# Shaping a minibinder to a phosphatase's tail and helical flank

A proline-rich tail is an awkward thing to bind: it offers rings to pack against and backbone carbonyls to pair with, but little in the way of a pocket. This site, on a TIGR01244 family phosphatase from Erythrobacteraceae, combined such a tail with neighbouring helices and a partly acidic patch. All structures and binding effects here were computed, and none was measured.

Target sequence: MELNQICDEFSATGQISPADLQQIAAAGFKTIVDNRPDGEAPDQPSSADMEAAAHKLGLGFAYIPIIPGQLSEHEAQELRQVMATMQAPVLGYCRSGARTAALWQLYSNLPADPPKLGS

Starting 63-residue binder: SDQRQLGDYIYIVEPDGKLARFFLYDKNGKPLVSKLLPASYKEYLKHRKRYQAIIRRMIRRLQ

Each variant was compared with the baseline, meaning the best design up to that point. Swaps always refer to the binder, and when several came together, their individual effects could not be separated.

## The binder's sheet against the tail and helix

The first variant combined Ile10Phe, Leu19Phe, Pro31Ala and Leu36Val, and predicted affinity decreased. No reliable pose emerged. Originally, Ile10 and Pro31 had rested against the target's tail at Leu117 and Pro114, Leu19 against target Glu9 and Trp104, and Leu36 against target Tyr107 and Ser108. Resizing these nonpolar side chains together may have spoiled the fit.

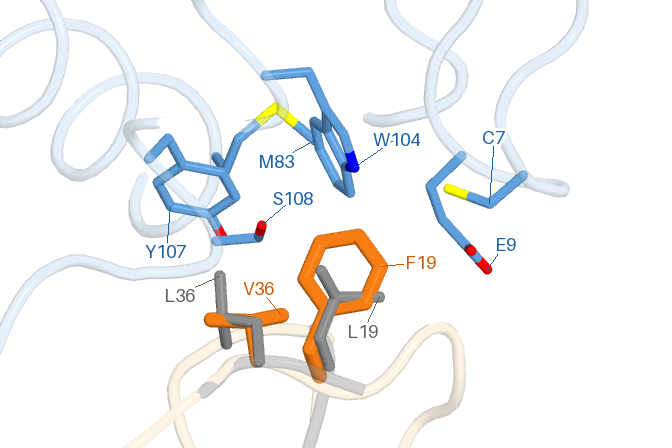
Leu19Phe and Leu36Val near target Glu9, Trp104, Tyr107 and Ser108, with old side chains gray, new ones orange and target residues blue. Here and below, any dashes link polar atoms that lie close in one sampled model; some don't hold up in repeat predictions, and the text doesn't count them.

Arg4Gln, Phe23Tyr, Ser34Glu and Met58Ala also gave a poorer predicted binder, with an uncertain placement. Phe23 had covered target Ala112, Pro114 and Pro115, while Ser34 only grazed the tail and the others had no stable contact. An added hydroxyl or carboxylate might have been hard to accommodate there.

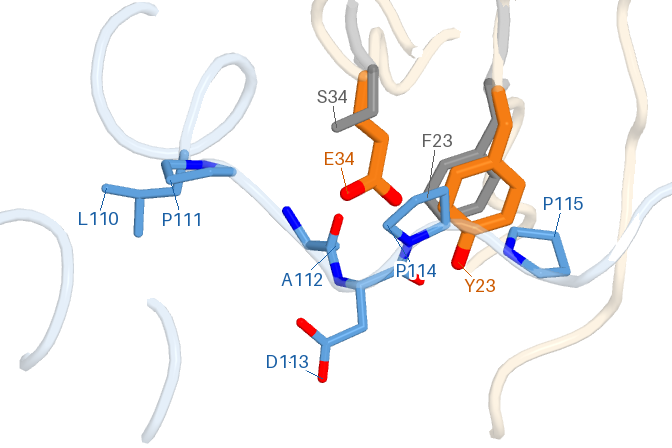
Phe23Tyr and Ser34Glu overlaid on the baseline pose, beside target Leu110 through Pro115.

With Glu14Arg, Lys18Pro, Phe23Trp and Ser34Gly, predicted affinity increased, and this became the baseline. Trp23 lay across target Asp113, Pro114 and Pro115 and hydrogen-bonded to the Ala112 backbone. An indole suits such a surface, offering both a broad face for proline rings and an NH donor that phenylalanine lacks. Arg14 kept the contact with target Pro115 and added a hydrogen bond to Ser119.

There were losses too. Pro18 packed against target Met83 but gave up the lysine's backbone hydrogen bonds, Gly34 made no lasting contact, and binder Lys35 stopped bonding to target Ser108 and Asn109. The firmer hold on the tail presumably outweighed them.

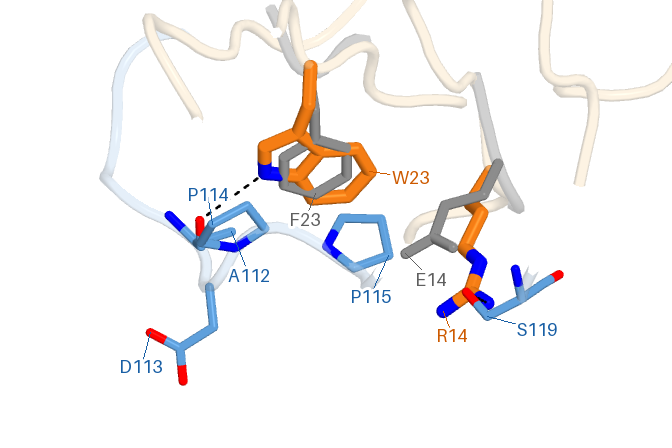
Phe23Trp and Glu14Arg with target Ala112 through Pro115 and Ser119.

Ile12Ala with Pro18Gly was predicted to be strongly deleterious, and the binder found no dependable position. Ile12 had touched target Pro115 and Leu117. Both swaps removed packing surface, and glycine probably loosened a loop that proline had restrained.

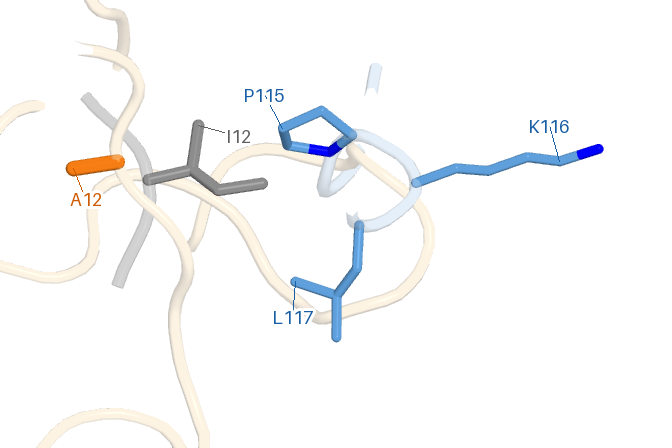
Ile12Ala overlaid on the baseline pose, near target Pro115, Lys116 and Leu117.

The pairing of Ile12Leu and Ala39Ser was expected to reduce affinity. Leu12 still reached target Pro115 but no longer Leu117, suggesting that branching mattered as well as hydrophobicity. Ser39 made no stable contact. Binder Pro18 gained packing on target Glu9 and Ala88, but binder Arg21, Trp23 and Leu36 lost hydrogen bonds to the target backbone.

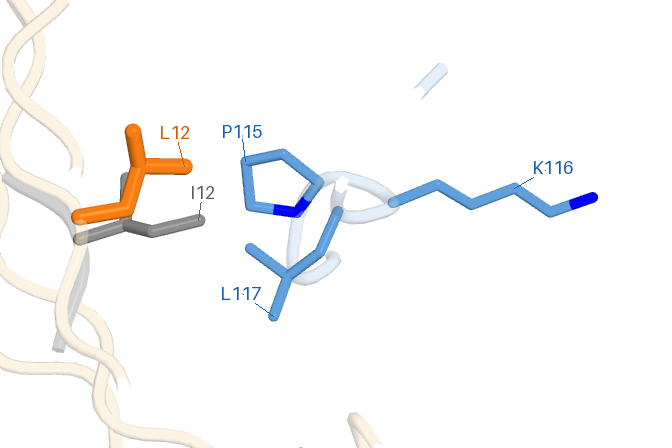
Ile12Leu beside target Pro115, Lys116 and Leu117.

## The stretch where helix meets tail

Predicted affinity fell sharply with Trp23Leu, Lys35Leu, Leu36Ala and Ser40Glu, and no credible complex was obtained. Leucine could supply neither the ring nor the donor of Trp23, and alanine offered less surface to target Tyr107 and Ser108. These seemed likelier causes than the swaps at 35 and 40, which sat on the fringe.

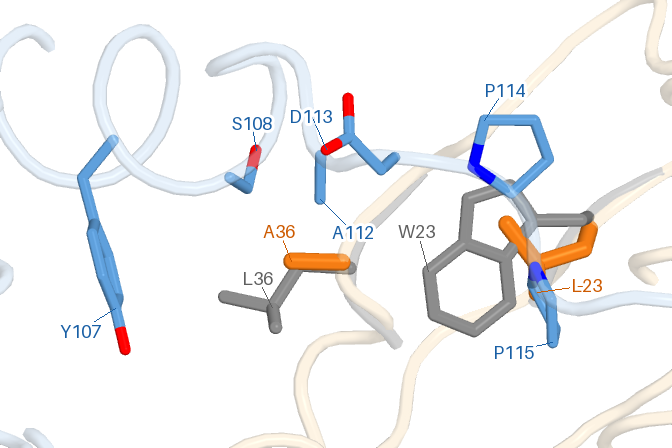
Trp23Leu and Leu36Ala overlaid on the baseline pose, with target Tyr107, Ser108 and Ala112 through Pro115.

Ser1Leu, Pro18Met, Arg21Ile and Lys35Asp made a much poorer predicted binder whose pose was unresolved. Arg21 had sat near the like charge of target Arg80, but it had also hydrogen-bonded to the Leu110 backbone, which an isoleucine side chain cannot do. Ser1 had bonded to the backbone of target Ser119. Losing these polar contacts may have cost more than relieving the repulsion gained.

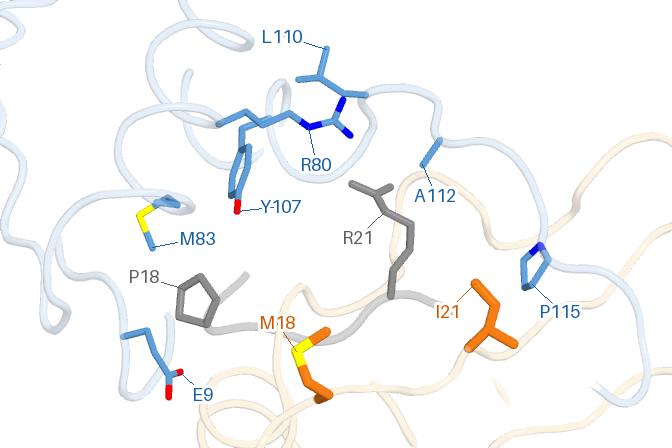
Arg21Ile and Pro18Met overlaid on the baseline pose, near target Arg80, Met83, Leu110 and Ala112.

## The acidic edge

Asp16Glu together with Ala39Lys was predicted to be deleterious. Lys39 formed a salt bridge with target Asp8, while Glu16 had no persistent partner. Binder Pro18 again picked up target Glu9 and Ala88, and binder Arg21, Trp23 and Leu36 again lost their bonds to the target backbone. A peripheral ion pair, competing with water, apparently did not compensate.

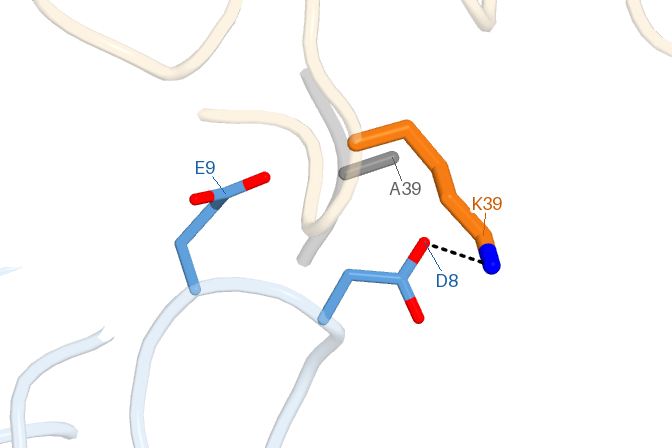
Ala39Lys beside target Asp8 and Glu9.

## Along the tail and back to the helix

The set Gln3Asn, Arg14Lys, Trp23Phe and Tyr25Leu was expected to reduce affinity greatly, and left the binding mode undefined. Gln3 had bonded to the backbone of target Gly118, and Tyr25 to that of Pro115 while covering Pro114 and Leu117. Every swap shortened a tail-binding side chain or removed hydrogen-bonding groups, so even these conservative-looking changes probably added up.

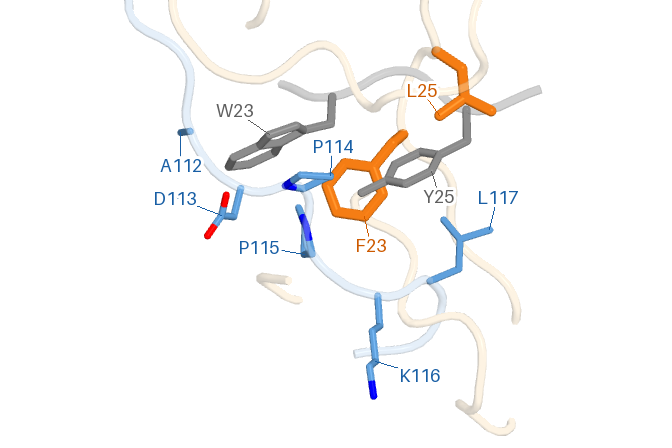
Trp23Phe and Tyr25Leu overlaid on the baseline pose, along target Ala112 through Leu117.

Ser1Asp, Arg14Ile, Leu36Met and Leu37Met brought a large decrease in predicted affinity, with no trustworthy pose. Isoleucine could not reproduce the bond from Arg14 to target Ser119, and aspartate placed negative charge near that end of the tail. Met36 was also more flexible than the leucine it replaced, whereas Leu37 had no regular contact to lose.

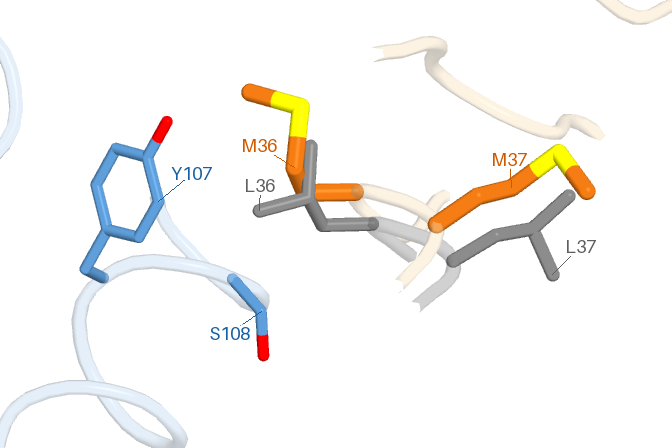
Leu36Met and Leu37Met near target Tyr107 and Ser108.

A variant carrying Gln3Asn, Ile10Ala, Lys35Arg and Pro38Leu was a far poorer predicted binder and could not be placed with confidence. Gln3 and Ile10 had both packed against target Leu117, so shortening them plausibly uncovered it. Lys35 and Pro38 had only brushed the target.

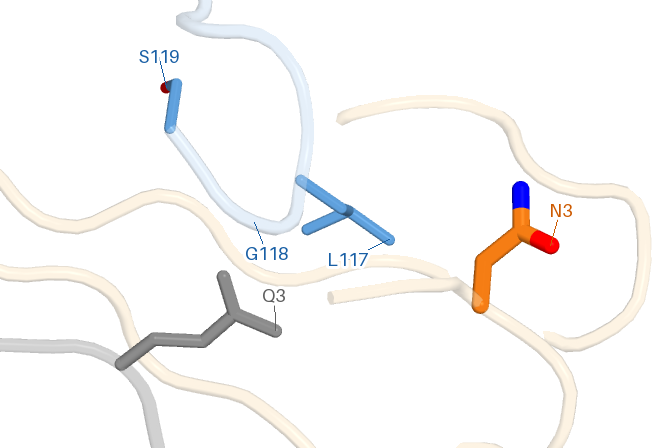
Gln3Asn overlaid on the baseline pose, beside target Leu117, Gly118 and Ser119.

Ile10Tyr, Ile12Met, Leu36Tyr and Ala39Val were predicted to be highly deleterious, again without a settled pose. The two isoleucines had formed a compact seat for target Leu117, and their β-branching favours strand structure. The replacements may have distorted that seat, while Tyr36 could have crowded target Tyr107 and Ser108.

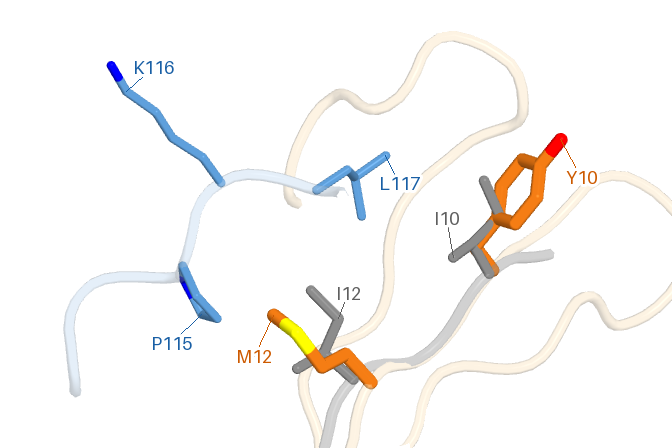
Ile12Met and Ile10Tyr overlaid on the baseline pose, near target Pro115 through Leu117.

## The loops and the surface around target Trp104

Pro31Tyr and Pro38Trp were expected to enhance affinity, and both entered the baseline. Tyr31 retained the contact with target Pro114. Where Pro38 had merely skimmed target Ile6 and Cys7, Trp38 packed against Ile6, Trp104, Gln105 and Ser108, spanning a strand and a helix. That added burial was the likeliest source of the gain.

Binder Pro18 also reached target Glu9 and Ala88, while binder Leu36 lost its backbone bond to target Ser108. Both shifts had appeared in poorer predicted binders, so neither decided the outcome alone.

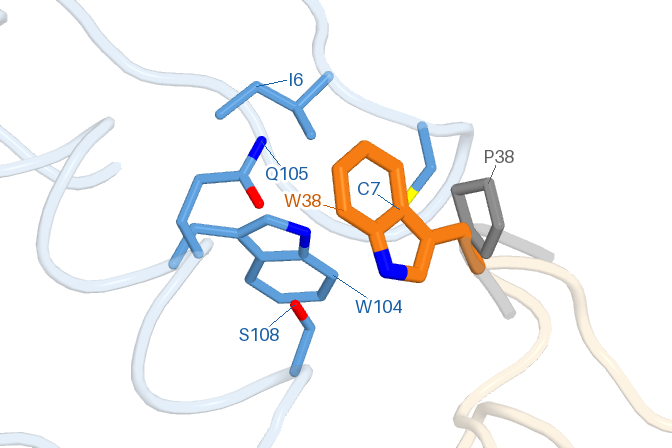
Pro38Trp among target Ile6, Cys7, Trp104, Gln105 and Ser108.

Under Ser1Val, Gly17Pro, Tyr31Gly and Leu36Phe, predicted affinity dropped steeply and the pose became unreliable. Glycine removed the ring that had met target Pro114, and proline restricted the loop near target Met83 and Ala84. Phe36 may also have been a poor shape for the helix surface.

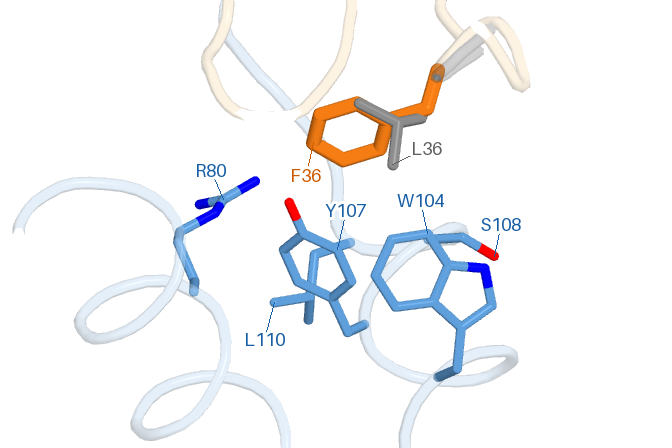
Leu36Phe overlaid on the baseline pose, near target Trp104, Tyr107, Ser108 and Leu110.

Leu19Asn, Gly34Ser, Ala53Glu and Met58Glu produced a much better predicted binder, which became the baseline. Leu19 had pressed a nonpolar side chain against target Glu9 and Trp104. Asn19 gave up Trp104 but hydrogen-bonded to Glu9, a more natural match for an acidic residue. Binder Leu36 now reached target Trp104 and regained its backbone bond with Ser108, and binder Arg21 bonded to that backbone too, although Trp38 no longer packed on Ser108.

The restored Ser34 touched the tail only lightly. Glu53 and Glu58, on a binder helix, made no stable target contact, so the contacts could not explain any contribution from them.

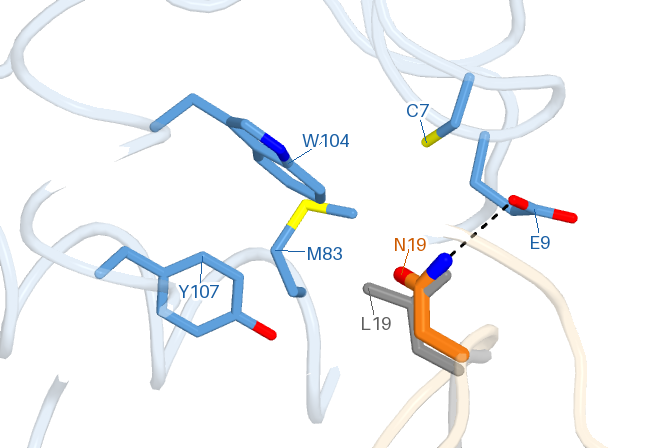
Leu19Asn with target Cys7, Glu9, Met83, Trp104 and Tyr107.

Gly17Trp, Pro18Leu, Trp23Met and Ser34Ile were expected to reduce affinity severely, and yielded no convincing pose. Trp23 had by then been bonding to the backbones of target Ala112 and Asp113, which methionine could not replicate. The other swaps added bulk beside target Met83 and the start of the tail, possibly more than would fit.

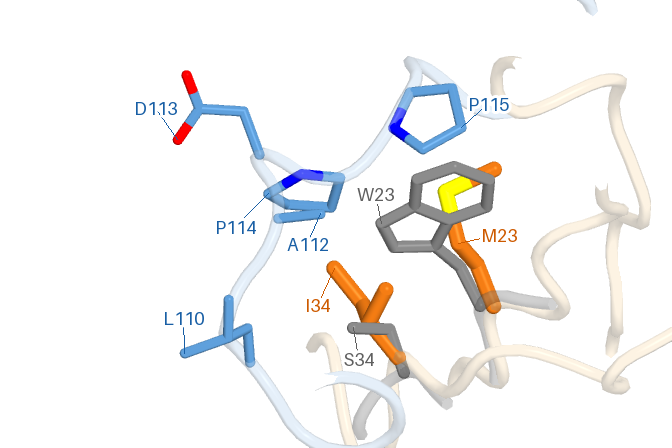
Trp23Met and Ser34Ile overlaid on the baseline pose, near target Leu110 and Ala112 through Pro115.

## What this target wants from a binder

The best design was the baseline that introduced Asn19. It was a far better predicted binder than the start, with a confidently modelled interface, and carried Glu14Arg, Lys18Pro, Leu19Asn, Phe23Trp, Pro31Tyr, Pro38Trp, Ala53Glu and Met58Glu.

Its sequence: SDQRQLGDYIYIVRPDGPNARFWLYDKNGKYLVSKLLWASYKEYLKHRKRYQEIIRREIRRLQ

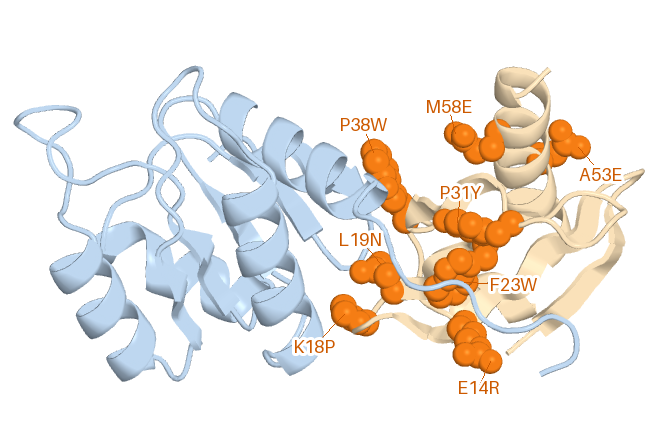
The whole final complex, with the target pale blue, the binder pale orange and side chains that differ from the start as orange spheres.

Along the tail, the predictions favoured rings against the target's prolines, supplied by binder Trp23, Tyr25 and Tyr31, and compact branched side chains against target Leu117, supplied by Ile10 and Ile12. They also favoured long hydrogen-bond donors at binder Gln3, Arg14 and Arg21.

On the target's folded body, they favoured binder Leu36 against the helix, a large aromatic at 38 reaching target Ile6 and Trp104, proline at 18 beside target Met83, and a small polar amide at 19 facing target Glu9.

Since every variant changed several residues, these preferences remained inferences. The predictions argued against trimming the tail-binding side chains, replacing Trp23 or Leu36, treating similar hydrophobic residues as interchangeable, and gaining an edge salt bridge at the expense of hydrogen bonds to the target's backbone.